A site built mostly from β-strands poses a mixed chemical problem: exposed backbone and hydroxyl groups need hydrogen-bond partners, while the aromatic and aliphatic side chains beside them favor shelter from water. Such a surface is the target here, on a ChsH2 C-terminal OB-fold domain-containing protein from Actinomycetes. All structures and outcomes below are computed predictions, plausible but untested by experiment.

Target sequence: MTLIPIVRDEHSAPFFDGAAEGRLMLRYSPSSGEWSEPAALVCSVTQARDLEWRPAAGVGELVSWTVRPGRRGEDGRRAPDQVIGIVETAEGPWLTLRLVDAAGRGLAAGMAVRVDFVRPEGGEAMPVGRVSG

Starting minibinder, 70 residues: EPLRFIIGERDPVSGRNYRFAVTAPPDGTFTARPVGVDDNDDPDETPEPSPELLADVRAIIRRFLRLLRQ

A model of the two together, with the target as the first chain:
Amino acid sequence: MTLIPIVRDEHSAPFFDGAAEGRLMLRYSPSSGEWSEPAALVCSVTQARDLEWRPAAGVGELVSWTVRPGRRGEDGRRAPDQVIGIVETAEGPWLTLRLVDAAGRGLAAGMAVRVDFVRPEGGEAMPVGRVSG
Amino acid sequence: EPLRFIIGERDPVSGRNYRFAVTAPPDGTFTARPVGVDDNDDPDETPEPSPELLADVRAIIRRFLRLLRQ
Repeated sequence: MTLIPIVRDEHSAPFFDGAAEGRLMLRYSPSSGEWSEPAALVCSVTQARDLEWRPAAGVGELVSWTVRPGRRGEDGRRAPDQVIGIVETAEGPWLTLRLVDAAGRGLAAGMAVRVDFVRPEGGEAMPVGRVSG
Repeated sequence: EPLRFIIGERDPVSGRNYRFAVTAPPDGTFTARPVGVDDNDDPDETPEPSPELLADVRAIIRRFLRLLRQ
């Protein structure tokens, strides 16, 4: 499984440009008709080298999740727990996303997930998942 | 120190949503024990998952371990 780009460069710039507009960009192979995750260099099915960036629907379904416990800081306080989900997008590729507002909720595989974006001050907008229901 | 976390996944045979408690020591091994299904978090009332789910769970745990260990 490939991680979402975390650094803008010439190859990942369209991902971040889309994220700034609230759009999830995925890779697409016109020859195969298959979608691939943002970091893909070749089509994951056919190995074709014709990938293009295309906007995806920004929706998917929860495959699995885990809770990462918050770490204790220097002041002895625990940071909030972080929920990480594997989301199967409507186009097929799986993404591993932080799930926002998910701590303490009863999560289940199959729940609808919408991809949203958060921008830390001074940084790029980054995708997160919001679980419906 | 071992990583401990919960994962959730749907059993493809039964359609039920299982939760597993995972313990993963630094030596690259891990164990996973079913600890709940659907609305019931009583491990003693959690039915045996299908062999299909058990295989899927191992792959999913490996994906999460790569992320959690960084």

The binder's first strand hydrogen-bonds along target Ser64, Trp65 and Thr66. Binder Arg10 and Asn17 reach the target loop at Ala109, and the binder's helix covers target Ile84, Ile86 and Trp94. Each variant is made from and compared with the reference, the best design so far, which is initially this sequence.

Isoleucine 7 to asparagine with phenylalanine 64 to serine leaves computed binding about the same, and neither is kept. Binder Phe64 spans target Ser64 to Thr66, Ile84 and Ile86, whereas serine only hydrogen-bonds to Thr66. Binder Asn7 gains a bond to the target Trp65 backbone as its neighbors lose bonds to target Ser64 and Thr66. New polar contacts may offset the losses.

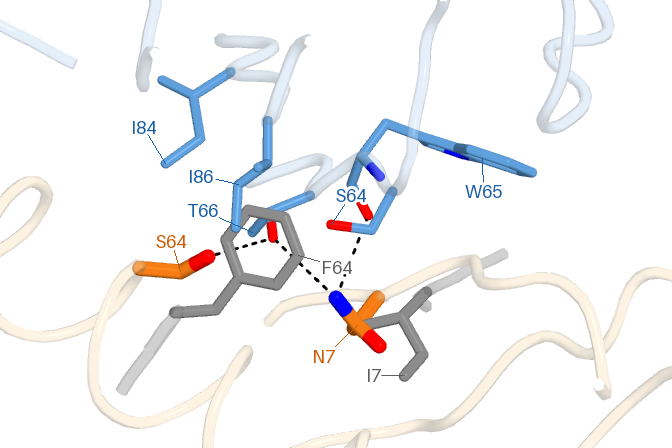
Binder phenylalanine 64 to serine and isoleucine 7 to asparagine, with old side chains gray, new ones orange and target residues, including Trp65 and Thr66, blue. Dashes in these pictures mark polar contacts in a single prediction; a bond that most other predictions lack is treated as absent in the text.

Combining glycine 8 to tryptophan, arginine 19 to methionine, isoleucine 60 to tyrosine and phenylalanine 64 to tyrosine makes the modelled interaction much weaker. No reliable placement emerges. Binder Gly8 normally pairs with the target Trp65 backbone, and Ile60 and Phe64 lie against target Ile86, so added bulk may crowd the interface.

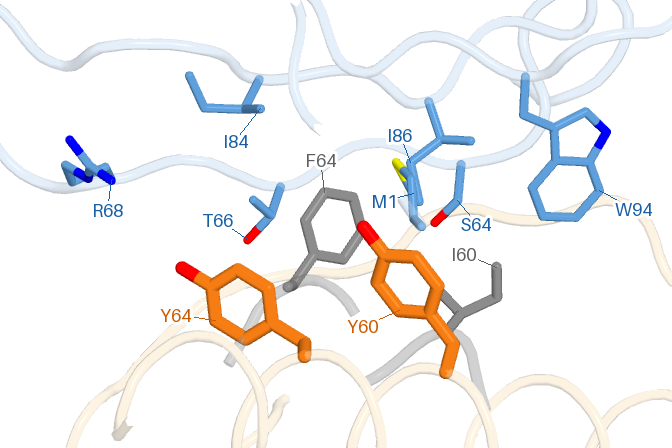
Binder phenylalanine 64 and isoleucine 60, each to tyrosine, overlaid on the reference pose near target Ile84, Ile86 and Trp94.

A variant with isoleucine 60 to phenylalanine and arginine 66 to glutamate is predicted to bind far worse. Its position is uncertain. The ring may fit poorly where binder Ile60 meets target Ile86 and Trp94, although the charge reversal near target Met1 could also contribute.

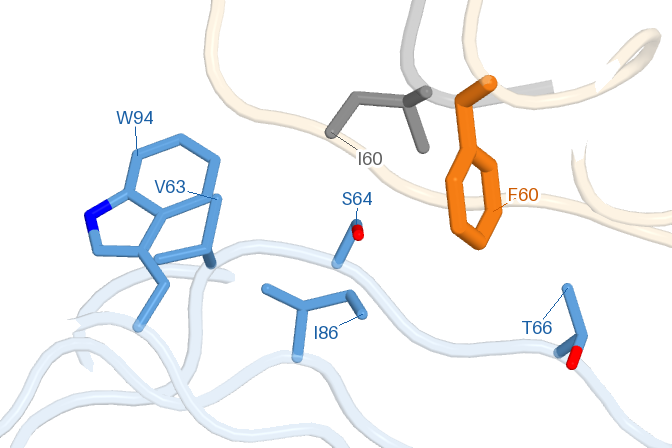
Binder isoleucine 60 to phenylalanine, beside target Ile86 and Trp94.

With asparagine 17 to phenylalanine and arginine 63 to leucine, computed binding goes down sharply. The new contacts cannot be assigned. Phenylalanine cannot reproduce the hydrogen bond from binder Asn17 to the target Ala109 backbone, and leucine shortens a side chain that lies across target Met1, Ile86 and Trp94.

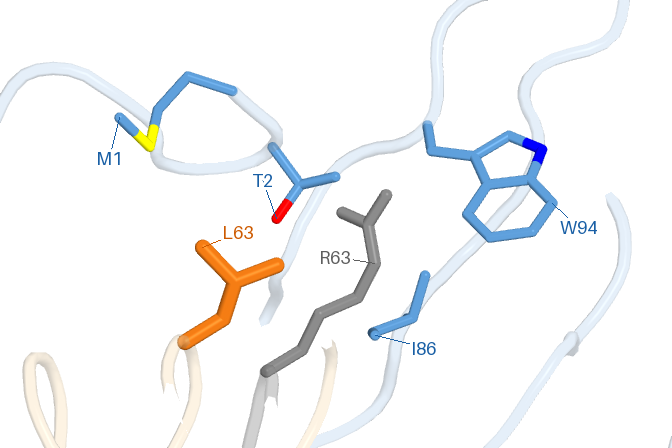
Binder arginine 63 to leucine, with target Met1, Thr2, Ile86 and Trp94.

Pairing glutamate 9 to tryptophan with arginine 63 to leucine has little effect on predicted affinity, and the reference stands. Binder Trp9 rests on target Val63 and Ser64, where glutamate contributes little, while binder Leu63 keeps target Met1 and Ile86 but loses Trp94. Arginine therefore seems dispensable here, unless the tryptophan masks its loss.

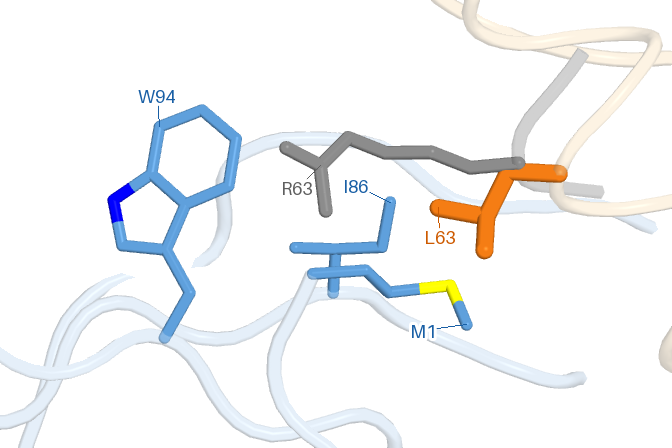
Binder arginine 63 to leucine, near target Met1, Ile86 and Trp94.

Asparagine 17 to leucine, again with arginine 63 to leucine, is expected to reduce affinity. The model settles on no dependable arrangement. Since binder Leu63 is tolerated in the preceding variant, suspicion falls on losing binder Asn17, whose amide suits the exposed backbone of the target loop.

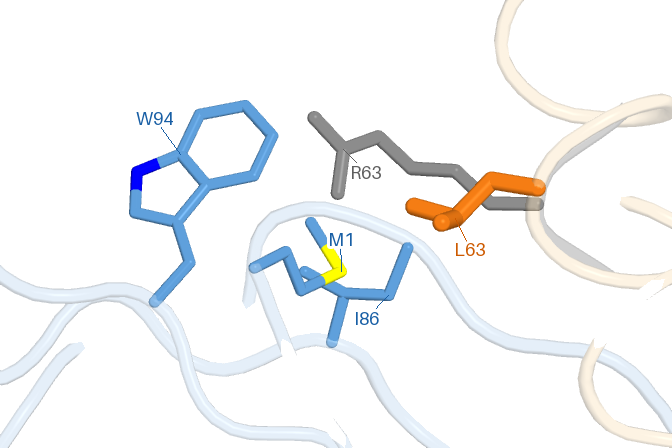
Target Met1, Ile86 and Trp94 around the binder mutation arginine 63 to leucine.

When asparagine 17 to phenylalanine accompanies arginine 19 to leucine, the modelled interaction gets far weaker. The geometry is unresolved, but both mutations replace contacting residues on the binder's second strand: Asn17 at target Ala108 and Ala109, and Arg19 on target Trp65. Arginine can stack its charged group on an indole ring, which leucine cannot imitate.

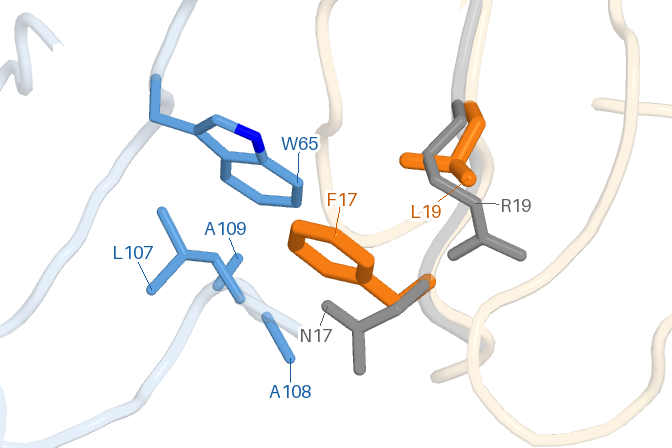
Binder asparagine 17 to phenylalanine and arginine 19 to leucine, overlaid on the reference pose near target Trp65, Ala108 and Ala109.

Arginine 19 to tryptophan plus phenylalanine 64 to tryptophan lowers computed binding. Both original residues touch target Trp65, and the bulky indoles may be hard to accommodate there. Without a trustworthy structure, this remains conjecture.

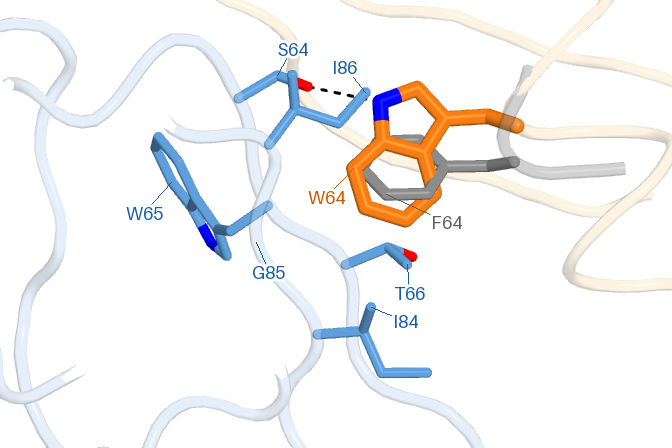
Binder phenylalanine 64 to tryptophan, with target Trp65, Ile84 and Ile86.

The variant carrying glutamate 9 to leucine, isoleucine 60 to phenylalanine, arginine 63 to tryptophan and arginine 66 to valine is predicted to bind worse. It cannot be placed with confidence. Binder positions 60 and 63 face target Ile86 and Trp94 in the reference, so extra hydrophobicity seems insufficient even opposite a nonpolar patch.

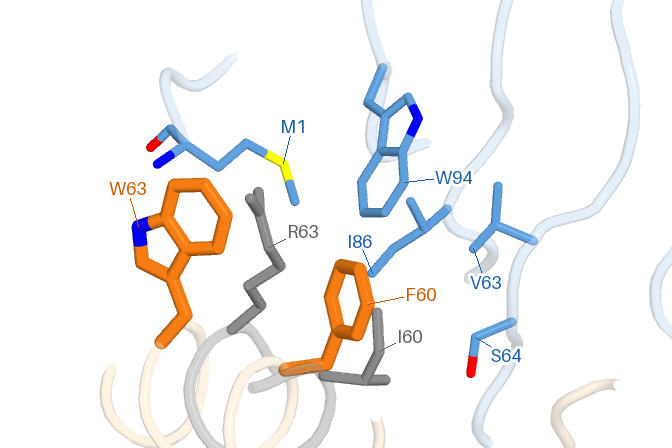
Binder isoleucine 60 to phenylalanine and arginine 63 to tryptophan, overlaid on the reference pose near target Ile86 and Trp94.

Phenylalanine 5 to leucine with isoleucine 7 to histidine makes the modelled interaction much stronger, and this variant becomes the reference. Both old side chains only graze the target. Binder Leu5 now sits against target Thr66 and Arg68, while His7 hydrogen-bonds to target Thr66 and the Trp65 backbone. A polar ring plausibly suits this strand edge, and the gains appear to outweigh lost bonds from binder Ile6 and Gly8 to target Thr66 and Ser64. Neither mutation can be credited alone.

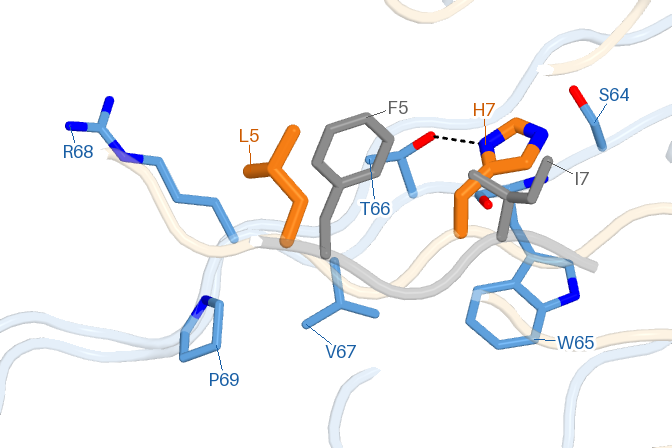
Binder phenylalanine 5 to leucine and isoleucine 7 to histidine, along target Ser64 to Pro69.

After arginine 4 to alanine and leucine 68 to alanine, computed binding drops steeply. No convincing complex forms in the model. Both original residues only brush the target around Arg68, so their contacts do not explain the size of the loss.

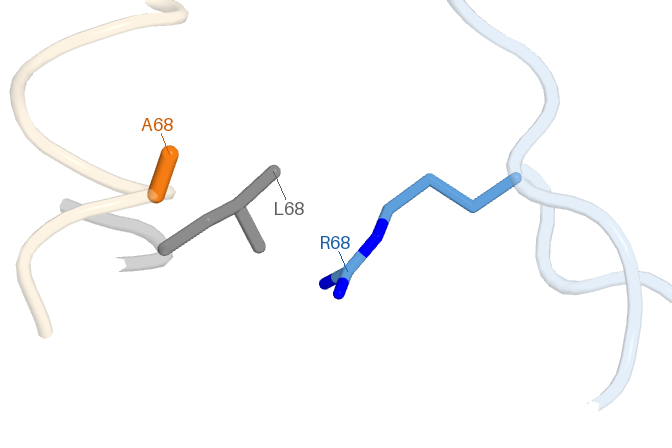
Binder leucine 68 to alanine, beside target Arg68.

Isoleucine 60 to histidine and leucine 67 to valine are together expected to enhance affinity, and both are carried forward. Binder His60 reaches target Trp94 as well as Ile86, and position 67 trades target Leu3 for Ile84 and Thr96. Binder Phe64 also gains target Trp65 and Gly85, suggesting that the helix seats more closely.

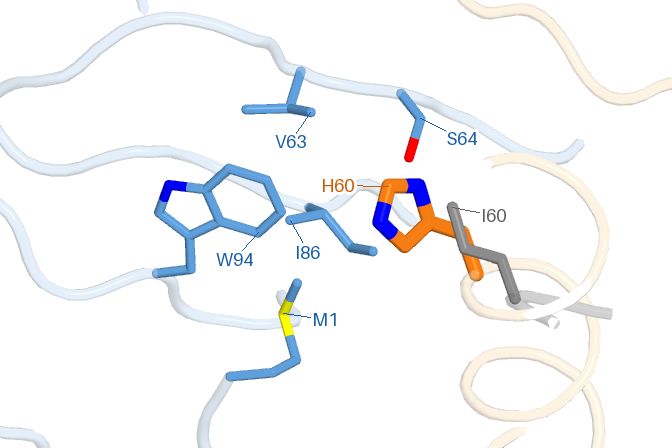
Binder isoleucine 60 to histidine, near target Ser64, Ile86 and Trp94.

With isoleucine 6 to glutamate, histidine 7 to isoleucine, histidine 60 to isoleucine and glutamine 70 to arginine, the design is predicted to bind much worse. Binder position 6 loses its packing on target Trp65 and its backbone pairing with target Val67, and the hydrogen bonds of binder His7 disappear. Binder Ile60 still covers target Ile86 and Trp94, and Arg70 gains target Leu3 and Ile6, so the strand is the likelier source of the loss.

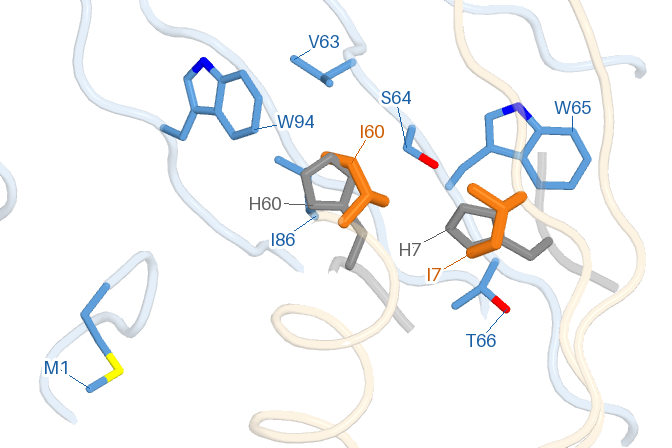
Binder histidines 60 and 7, each to isoleucine, with target Trp65, Thr66, Ile86 and Trp94.

Isoleucine 6 to arginine with valine 67 to serine greatly weakens the modelled interaction. Binder Arg6 preserves the backbone pairing and forms a salt bridge with target Asp81, but leaves target Trp65, as do binder Arg19 and Phe64. Binder Ser67 abandons target Ile84 and Thr96. The ion pair apparently cannot repay the lost nonpolar contact.

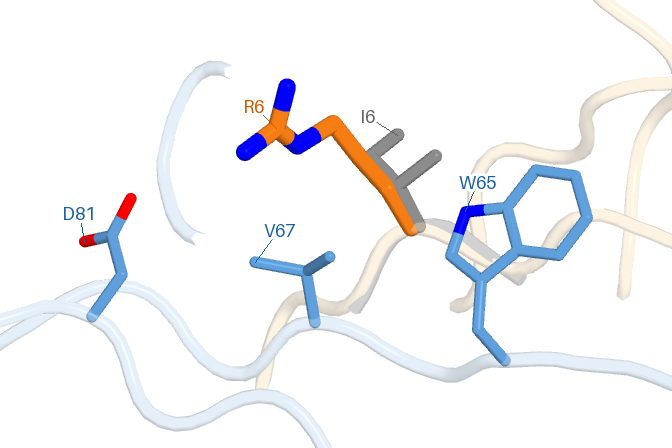
Binder isoleucine 6 to arginine, with target Trp65, Val67 and Asp81.

Histidine 7 to glutamate and arginine 10 to aspartate are expected to reduce affinity severely. The binding mode becomes uncertain. The original residues hydrogen-bond to the target backbone at Trp65 and Ala109, respectively, and carboxylates probably substitute poorly because they cannot donate to a backbone carbonyl.

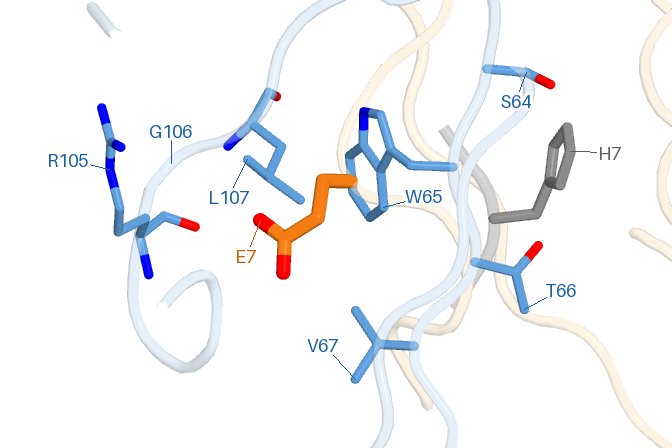
Binder histidine 7 to glutamate, overlaid on the reference pose near target Trp65, Thr66 and Arg105.

For glutamate 1 to glutamine, glutamate 9 to glutamine, proline 43 to glycine and arginine 63 to leucine, computed binding goes up, and all four enter the reference. Their own contacts explain little: binder positions 1 and 43 have no lasting target partner, Gln9 touches target Ser64 as glutamate does, and position 63 stays marginal. Binder His60, however, now packs against and hydrogen-bonds to target Ser64, so the benefit may be indirect.

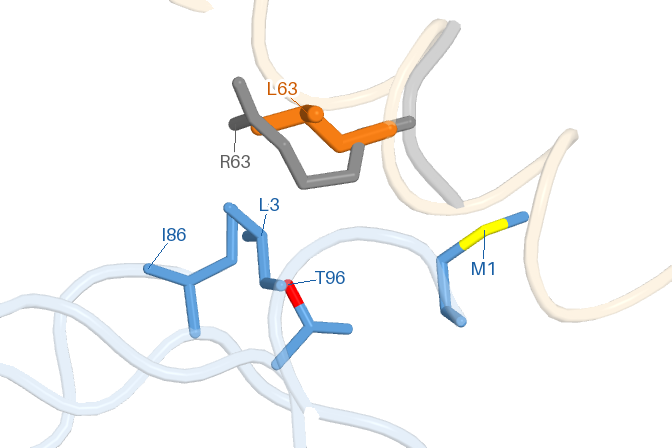
Binder arginine 63 to leucine, near target Leu3, Ile86 and Thr96.

A variant combining isoleucine 6 to asparagine, asparagine 17 to leucine, phenylalanine 64 to glutamine and glutamine 70 to tyrosine is predicted to bind worse. Binder Gln64 retains much of the ring's packing and adds hydrogen bonds to target Ser64, Thr66 and the Ile84 backbone. However, binder Asn6 and Arg19 lose target Trp65, and binder Leu17 contacts that ring in place of the target Ala109 loop. These losses may outweigh the new bonds.

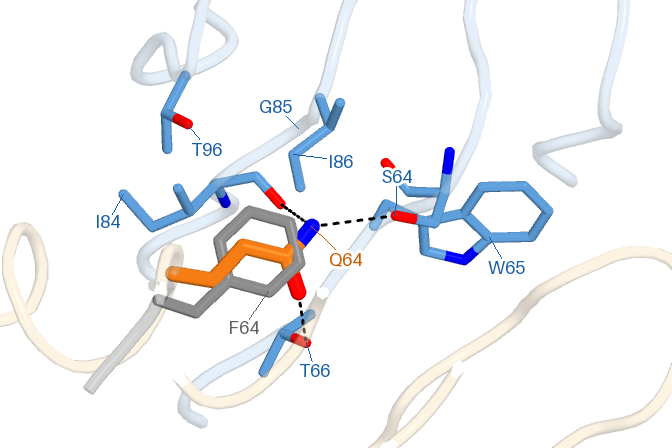
Binder phenylalanine 64 to glutamine, with target Ser64, Thr66, Ile84 and Ile86.

Isoleucine 6 to leucine, glutamine 9 to histidine, arginine 10 to glutamine and valine 67 to alanine leave the modelled interaction essentially unchanged and are not adopted. Binder Leu6 keeps both target Trp65 and the backbone pairing. Binder Gln10 still touches target Ala109 without the hydrogen bond, and Ala67 meets target Thr96 instead of Ile84. Preserved nonpolar character at positions 6 and 67 may explain the tolerance.

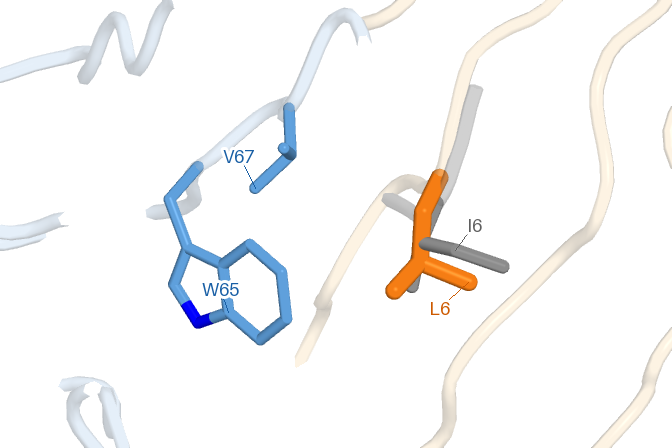
Binder isoleucine 6 to leucine, beside target Trp65 and Val67.

With leucine 5 to lysine and valine 67 to methionine, computed binding goes down by a wide margin. Contacts offer little explanation, since binder Lys5 retains target Thr66 and Arg68, and Met67 reaches target Ile84 and Thr96, although binder Leu3 loses Arg68. Repulsion between the lysine and that arginine, or crowding by methionine, is possible.

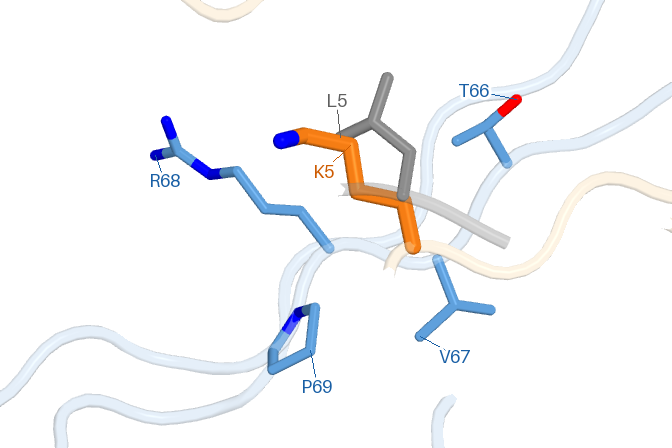
Binder leucine 5 to lysine, next to target Thr66 and Arg68.

The best design overall carries leucine 5, histidine 7, histidine 60 and valine 67, together with glutamines 1 and 9, glycine 43 and leucine 63. It is predicted to bind far better than the start, and its interface is modelled with confidence.

Final sequence: QPLRLIHGQRDPVSGRNYRFAVTAPPDGTFTARPVGVDDNDDGDETPEPSPELLADVRAHIRLFLRVLRQ

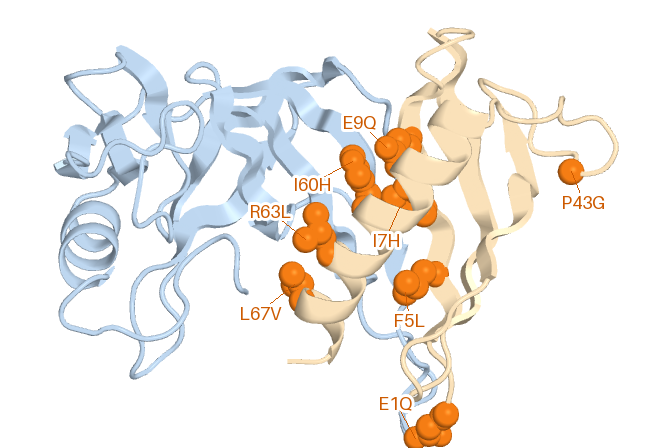
The whole final complex, with the target pale blue, the binder pale orange and side chains that differ from the start as orange spheres.

Against this target, the predictions favor a binder strand whose backbone pairs with target Trp65 and Val67 through positions 8 and 6. The preferred strand has leucine at 5, an aliphatic residue at 6 to cover target Trp65, a hydrogen-bonding histidine at 7 and glycine at 8. Binder Asn17 and Arg10 supply donors to the target Ala109 loop, though glutamine appears tolerable at 10, and binder Arg19 lies on target Trp65.

On the binder's helix, they favor histidine at 60, between polar target Ser64 and nonpolar Ile86 and Trp94, and a small nonpolar residue at 67. Binder Phe64 makes broad contact around target Ile84 and Ile86, although one variant tolerates serine there. Because mutations come in groups, the features to avoid are inferences: charges at binder positions 5 to 7, aspartate at 10, hydrophobic replacements at 17 and 19, larger aromatics at 8, 60 or 64, and trimming positions 4 and 68 together to alanine.